# Reading a nanobody interface, side chain by side chain

The surface this nanobody covers is a patchwork of helix, strand and loop, with hydrophobic side chains lying among charged ones. It belongs to an AraC effector-binding domain-containing protein from Methanothermobacter. Every structure and outcome below comes from computation, and nothing has been measured.

Target sequence: MIVMIGKRTLDDEKLAVITFTGPFSKTLEVLEEVSDFVSSNDKLEADGDPTVIFYTAPLKDEGRYDVGIPVKGESEGDGKVRIVTIPGHTVIFTEYSEAREEAYRKLIKYVEENRLDVIGAPREILHGDVREIQFPVVL

Starting nanobody: QLQLVESGGGLVQAGGSMRLSCAASGFTDYLSMGWHRQAPGKQRELVAKIFLELTKYDDSVKGRFTISRDNTKNTVYLQMNSLKVEDTAVYYCAAVAFSAPSNEVYWGQGTQVTVSS

Modelled complex:
């Protein structure tokens, strides 16, 4: 199966996030906590698929990462959940379902070959059975 | 708090080599790190940077300088070969800690590199 590399410009995005340090395998448990916060907050509404932002190299098994849900509405966080707005920017991206390491290496190769400037942490958007890896770049 | 500790630098003859290093301490993140330089009367400019496996070099140093990183630490090295008098500058370590909503940039104090003819 051919994995396509795409490019898109994203608008500003508001997220409810929890920062977690530990195994990346805990992502869904952390996501449940974020989801509970958003669903119990009358001022917020979920506005897209969950997002994971990696501050440790994503091909390791553990480290520091944010787990978040895009939201609409105006609310403050609660000491664990933070409400943040990420300014609009361009990403290069690809999707994977099983071959995560291969997908990351393809994106890295694409950035190197096209001399793109990576300006932010890699992230993954959870589209159900498919995940979208995004590298924030300046073209 | 993030702290950058630079080492290396000094005086070297043209054609010689020198290695700079920079250790970022007090954090566990995988930083984007690199080197900038500022010659007298000029603006500070990027020399090289590294993030994950990705490197970027200023055109004036390609083929002569190599940036590398210890994968288990946030420590980067700049190997400078075939040095020219024009490479004389203060070299600053820079580190970018990615964060939402905006990144944080840290600078070292700088180390003098002087290339004599």
């Amino acid at each position: 199966m051919i994995v396509m590399i795409g490019k898109r410009t994203l608008d500003d995005e508001k997220l409810a996030v929890i920062t977690f340090t530990g195994p990346f395998s805990k992502t869904l448990e952390v996501l449940e906590e974020v989801s509970d916060f958003v669903s119990s907050n009358d001022k917020l509404e979920a506005d897209g698929d969950p997002t994971v932002i990696f501050y440790t190299a994503p091909l390791k098994d553990e480290g520091r990462y944010d787990v978040g849900i895009p939201v609409k509405g105006e609310s403050e966080g609660d000491g664990k959940v933070r409400i943040v707005t990420i300014p609009g920017h361009t990403v290069i991206f690809t999707e994977y379902s099983e071959a995560r390491e291969e997908a990351y290496r393809k994106l890295i190769k694409y950035v190197e070959e096209n001399r793109l400037d990576v300006i932010g942490a890699p992230r993954e958007i959870l589209h159900g059975d498919v995940r979208e890896i995004q590298f924030p770049v300046v073209l | 708090q993030l702290q950058l500790v630079e080492s290396g630098g000094g005086l070297v003859q043209a054609g010689g080599s020198m290695r700079l290093s920079c250790a970022a301490s007090g954090f566990t993140d995988y930083l984007s790190m690199g080197w900038h330089r500022q010659a007298p009367g000029k603006q500070r400019e990027l020399v090289a940077k590294i993030f994950l496996e990705l490197t970027k070099y200023d055109d004036s140093v390609k083929g002569r300088f190599t940036i590398s990183r210890d994968n288990t630490k946030n420590t980067v090295y700049l190997q400078m070969n075939s040095l020219k008098v024009e490479d004389t500058a203060v070299y600053y370590c820079a580190a970018v800690a990615f964060s939402a909503p905006s990144n944080e940039v840290y600078w070292g104090q700088g180390t003098q590199v002087t290339v004599s003819s």

Each step mutates the working design, the best variant so far, and is compared with it. Residues are numbered sequentially along each chain, without an antibody numbering scheme.

## CDR1 beside Arg64

With D29Q, the nanobody is expected to be a weaker binder. Its Asp29, in CDR1, lies against the target's Arg64 and forms a salt bridge with it. Glutamine is polar but neutral, and the variant cannot be placed reliably on the target, suggesting that this loop benefits from a negative charge.

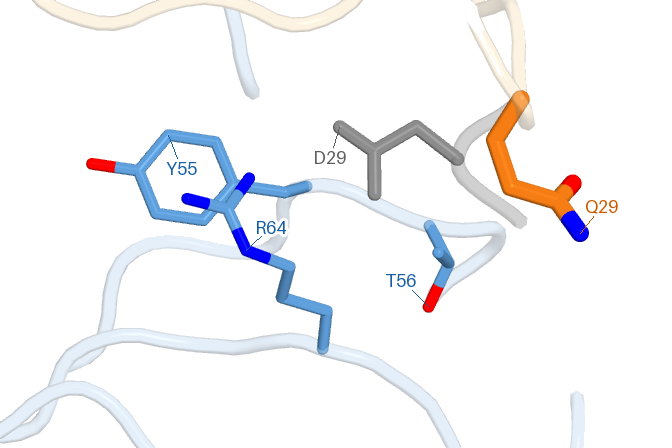
D29Q near the target's Tyr55, Thr56 and Arg64, with the old side chain gray, the new one orange and target residues blue. In every panel, a dashed line is a polar contact in that particular model; some don't hold up in repeat predictions, and the text doesn't count them.

## CDR2 along the helix and its neighboring loop

L54P also gives a weaker predicted binder. The nanobody's Leu54 nestles against Ile108, Val111 and Glu112 on a target helix, while the proline variant has no dependable pose. Proline probably lacks leucine's reach, and it may distort CDR2.

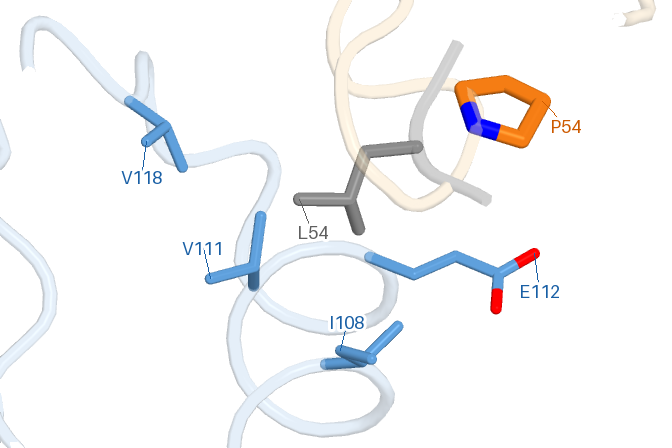
L54P beside the target's Ile108, Val111 and Glu112.

F51Y is expected to make a stronger binder and joins the working design. Phe51 in CDR2 touches the target's Val118 and Pro122, whereas tyrosine keeps only Val118. The aromatic ring survives and gains a hydroxyl, but these contacts do not explain the improvement.

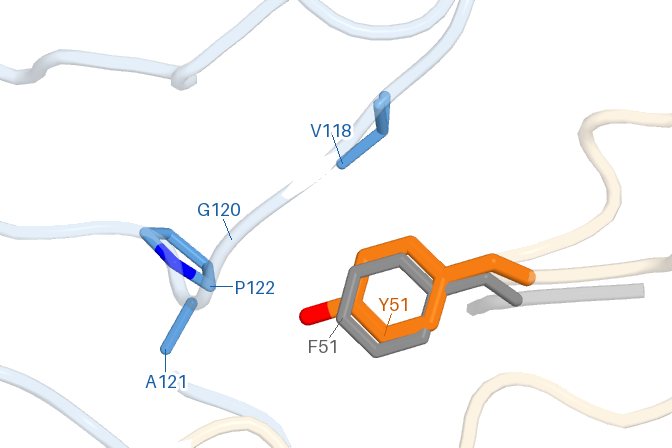
F51Y with the target's Val118, Gly120 and Pro122.

## The loops around Tyr55 and Gly120

The next step combines D29N/Y30K/S99G, and a much weaker binder is predicted. In the working design, Asp29 rests on the target's Tyr55 and pairs with Arg64. The binder's Tyr30 shares a backbone hydrogen bond with Tyr55 and leans on Thr56 and Ala57, while its Ser99, in CDR3, grazes Tyr55 and Arg64. The variant's placement is uncertain. A more positive CDR1 may suit this surface poorly, though no single mutation can be blamed.

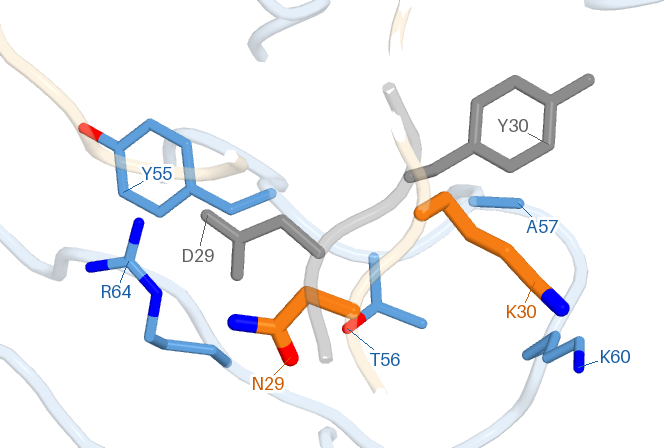
D29N and Y30K, laid onto the earlier design's pose, near the target's Tyr55, Lys60 and Arg64.

D29K alone is expected to be a much weaker binder. It swaps the acidic partner of the target's Arg64 for another positive charge, and no convincing pose emerges. Repulsion plausibly compounds the loss of the salt bridge.

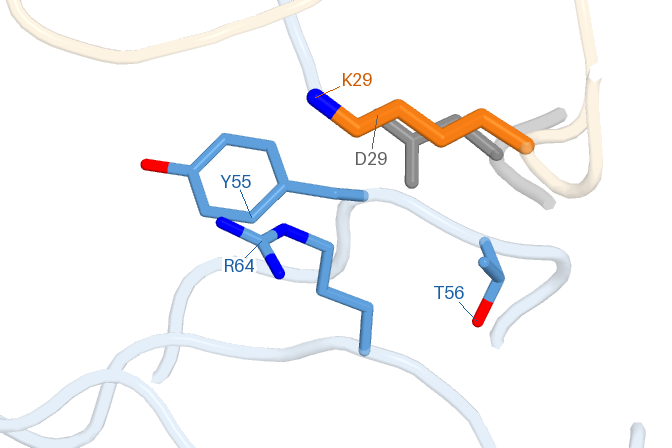
D29K beside the target's Tyr55 and Arg64.

For F98N, the prediction is again a far weaker binder. Phe98 in CDR3 spreads over the target loop from Val118 to Ala121. Small, polar asparagine probably cannot replace that broad nonpolar face, and the complex becomes uncertain.

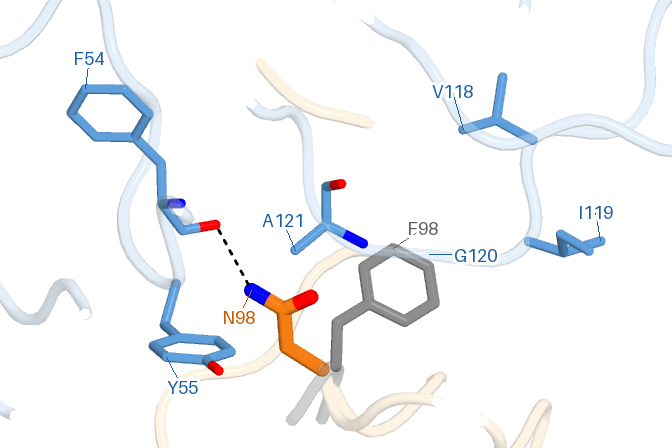
F98N with the target's Tyr55 and the stretch from Val118 to Ala121.

## Asp117 and the CDR3 contacts

K56F yields what should be a weaker binder, according to the prediction. Lys56 in CDR2 lies along the target's Asp117 and forms a salt bridge with it, but phenylalanine only brushes Glu112. The binder's Leu52 picks up contacts with the target's Ala57 and Pro122, apparently too little to compensate.

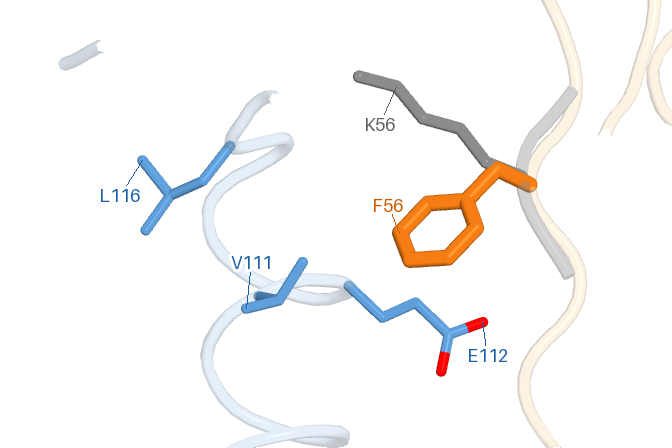
K56F, with the old binder laid onto the new pose, near the target's Val111, Glu112 and Leu116.

A much weaker binder is expected from F98V. The ring that covers the target's Val118 to Ala121 gives way to a short, branched side chain, leaving no trustworthy pose. Since valine is nonpolar too, hydrophobicity alone seems insufficient here, and size and flatness probably matter.

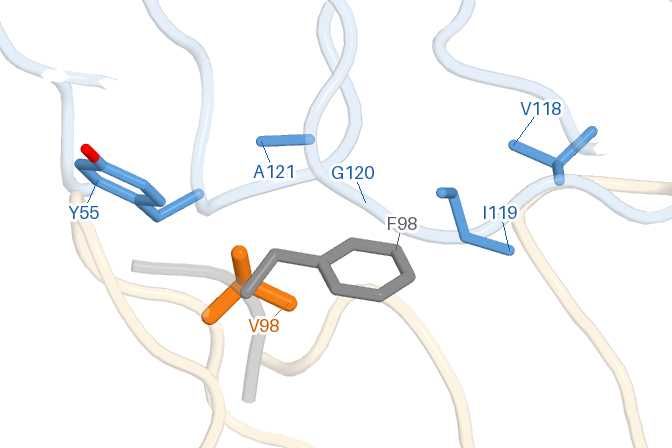
F98V beside the target's Val118, Ile119, Gly120 and Ala121.

A100K likewise makes a far weaker predicted binder. Ala100 in CDR3 touches the target's Ile86 and hydrogen-bonds through its backbone to Tyr55. The lysine variant cannot be positioned with confidence, perhaps because a long, charged chain fits badly against this nonpolar strand residue.

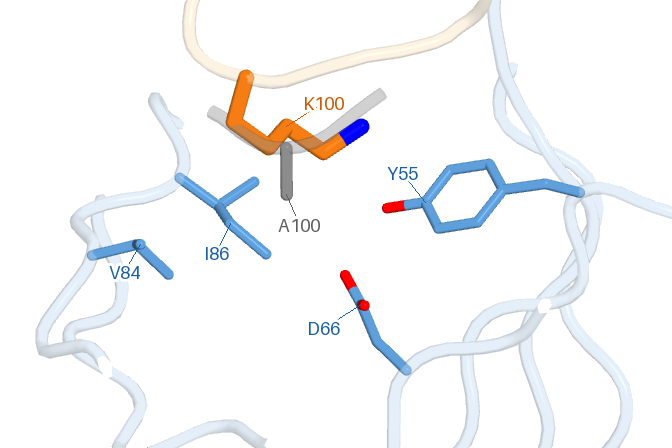
A100K among the target's Tyr55, Asp66, Val84 and Ile86.

With K56H, predicted binding is about unchanged, and the working design keeps lysine. Histidine gives up the salt bridge to the target's Asp117 and finds no lasting partner, so that bridge looks dispensable and its loss cannot fully explain K56F.

CDR1 shifts as well. Its Asp29 trades the target's Arg64 for Lys60 and meets Thr56, its Leu31 reaches Tyr55, and its Tyr30 loses both the backbone bond to Tyr55 and the contact with Thr56. These gains and losses may offset each other.

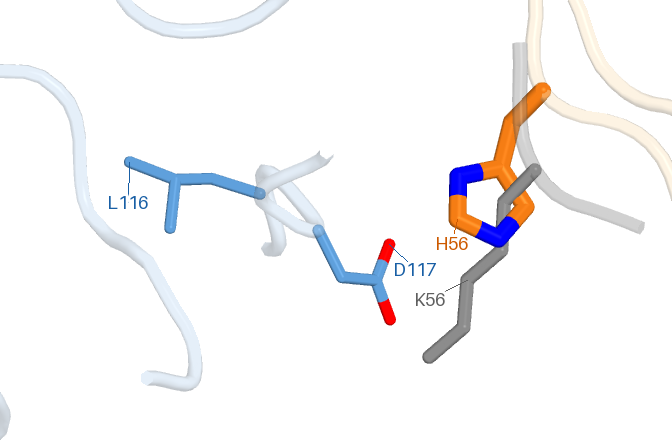
K56H next to the target's Leu116 and Asp117.

## From Val118 across to Lys60

Y51A is expected to produce a much weaker binder. The nanobody's Tyr51 sits against the target's Val118, and trimming it to a methyl group leaves the pose unresolved. The likely cost is an empty space where the ring used to be.

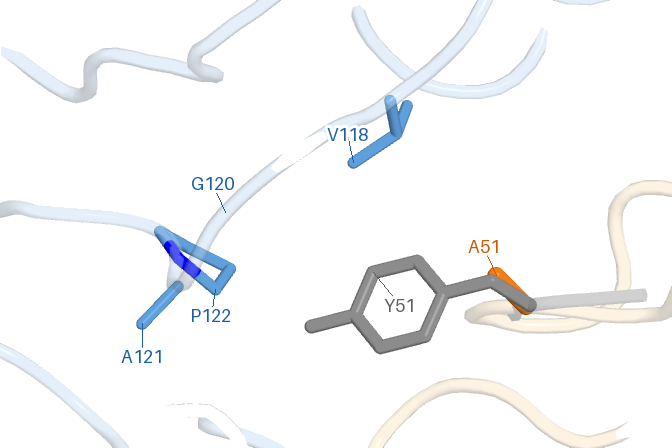
Y51A with the target's Val118, Gly120 and Pro122.

D29W, too, comes out as a far weaker predicted binder. The aspartate that touches the target's Tyr55 and pairs with Arg64 becomes a large neutral ring, and no reliable complex results. Glutamine also removes the charge but costs less, so bulk may add a penalty of its own.

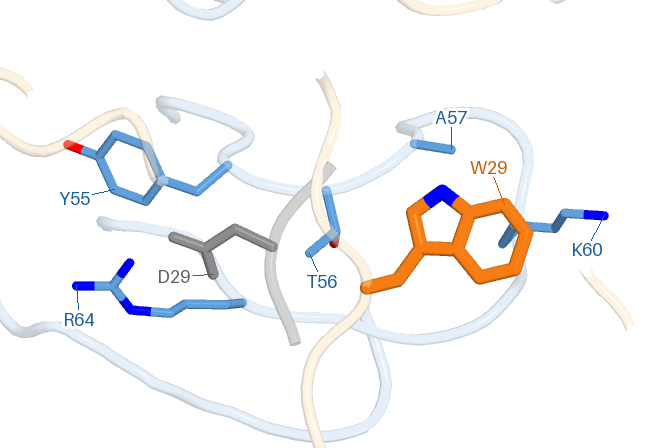
D29W near the target's Tyr55, Lys60 and Arg64.

Y30D is expected to be a much stronger binder and is carried forward. Like the tyrosine, the binder's Asp30 bonds backbone to backbone with the target's Tyr55 and contacts Thr56. It replaces packing against Ala57 with a hydrogen bond to that residue's backbone, and adds a salt bridge to Lys60. A short acid appears to match this polar loop better than a ring does.

Elsewhere, the binder's Thr28 gains a backbone hydrogen bond to Thr56, its Leu31 settles against Tyr55 and Ala121, and its Phe98 loses touch with Ile119.

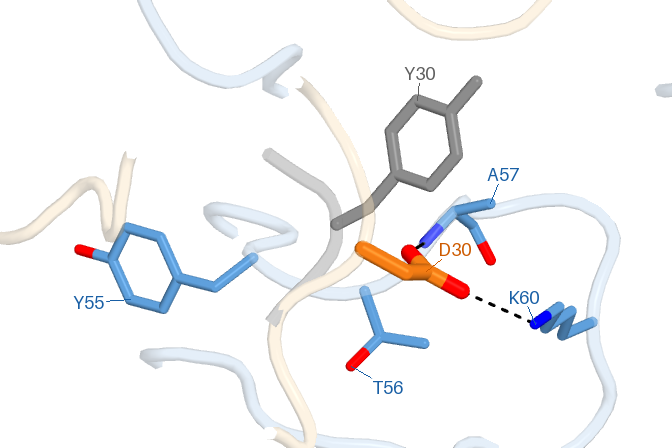
Y30D with the target's Tyr55, Thr56, Ala57 and Lys60.

## Pro122 and the strands around Ile86

Together, D29Q/Y51W/A100V give a stronger predicted binder, and all three enter the working design. The binder's Gln29 stays on the target's Tyr55 but loses the Arg64 salt bridge. Its Trp51 covers Val118 and Pro122, giving up a hydrogen bond that Tyr51 by now makes to the Gly120 backbone. Its Val100 reaches Ile53 as well as Ile86, without alanine's backbone bonds to Tyr55 and Arg82.

Around them, the binder's Lys56 and Phe98 regain contact with Asp117 and Ile119, respectively, while its Lys62 approaches the like-charged Arg115. In CDR1, Thr28 and Asp30 let go of the target's Thr56, and Leu31 leaves Tyr55.

Broader nonpolar packing may outweigh the lost polar bonds, but the credit cannot be divided. D29Q is unfavorable on its own in the starting design. Here Asp30 may supply the loop's negative charge, or the other mutations may mask a cost.

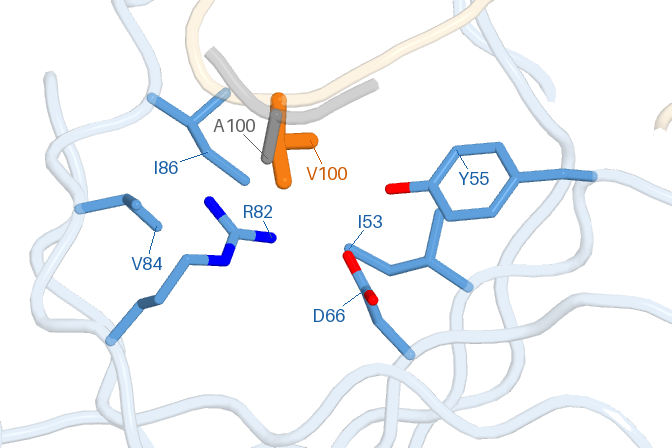
A100V among the target's Ile53, Tyr55, Arg82 and Ile86.

After V100F, a much weaker binder is expected. Phenylalanine keeps valine's contacts with the target's Ile53 and Ile86 and adds Tyr55, so the contacts alone do not account for the drop. Taken with A100K, it suggests that this position has limited room.

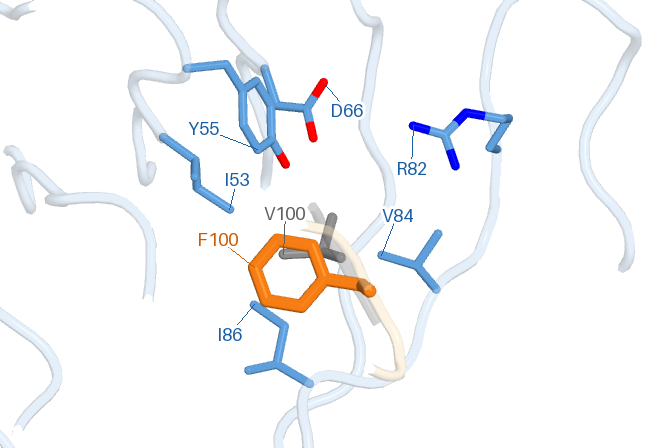
V100F beside the target's Ile53, Tyr55 and Ile86.

P101S is also predicted to be a far weaker binder. Pro101 in CDR3 rests on the target's Val84, whereas serine merely skims Thr85 and Pro87. The binder's Val100 takes over the Val84 contact and gains a backbone bond to Tyr55, and its Asp30 returns to Thr56. These gains apparently cannot replace proline, whose rigid ring may hold CDR3 in shape.

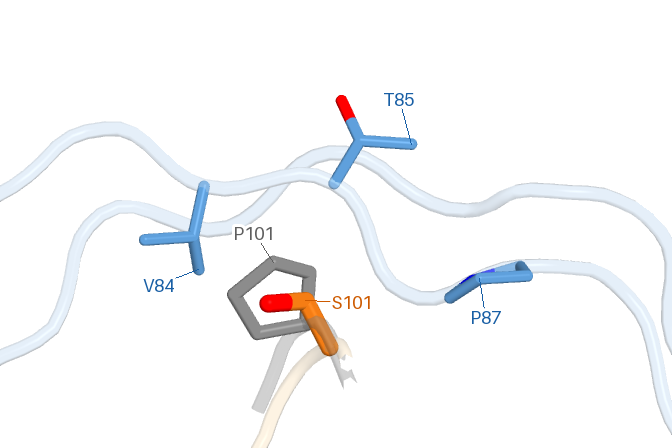
P101S near the target's Val84, Thr85 and Pro87.

## The whole interface

The best design overall carries D29Q/Y30D/F51W/A100V. Its interface is modelled with confidence, and it is expected to be a much stronger binder than the start.

Final sequence: QLQLVESGGGLVQAGGSMRLSCAASGFTQDLSMGWHRQAPGKQRELVAKIWLELTKYDDSVKGRFTISRDNTKNTVYLQMNSLKVEDTAVYYCAAVAFSVPSNEVYWGQGTQVTVSS

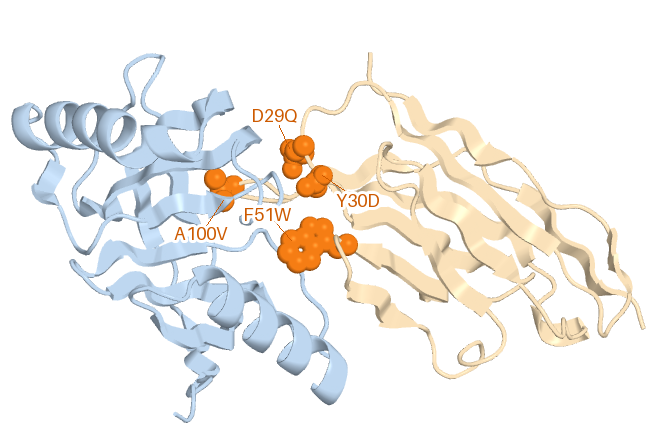
The final complex, with the target pale blue, the binder pale orange and side chains that differ from the start as orange spheres.

For this target, the predictions favor well-fitted nonpolar side chains. On the binder, that means an aromatic ring at 51 against the target's Val118, leucine at 54 on the helix, and phenylalanine at 98 over Ile119 to Ala121. Along the strands, they favor a compact residue such as valine at 100, followed by proline at 101.

They also favor an acid in CDR1, especially aspartate at 30, near the target's Ala57 backbone and Lys60. Binder position 56 is more forgiving, accepting lysine or histidine, though phenylalanine fares worse. The choices to avoid are lysine or tryptophan at 29, a CDR1 stripped of its negative charge, small replacements for the rings at 51 and 98, proline at 54, large side chains at 100 and serine at 101.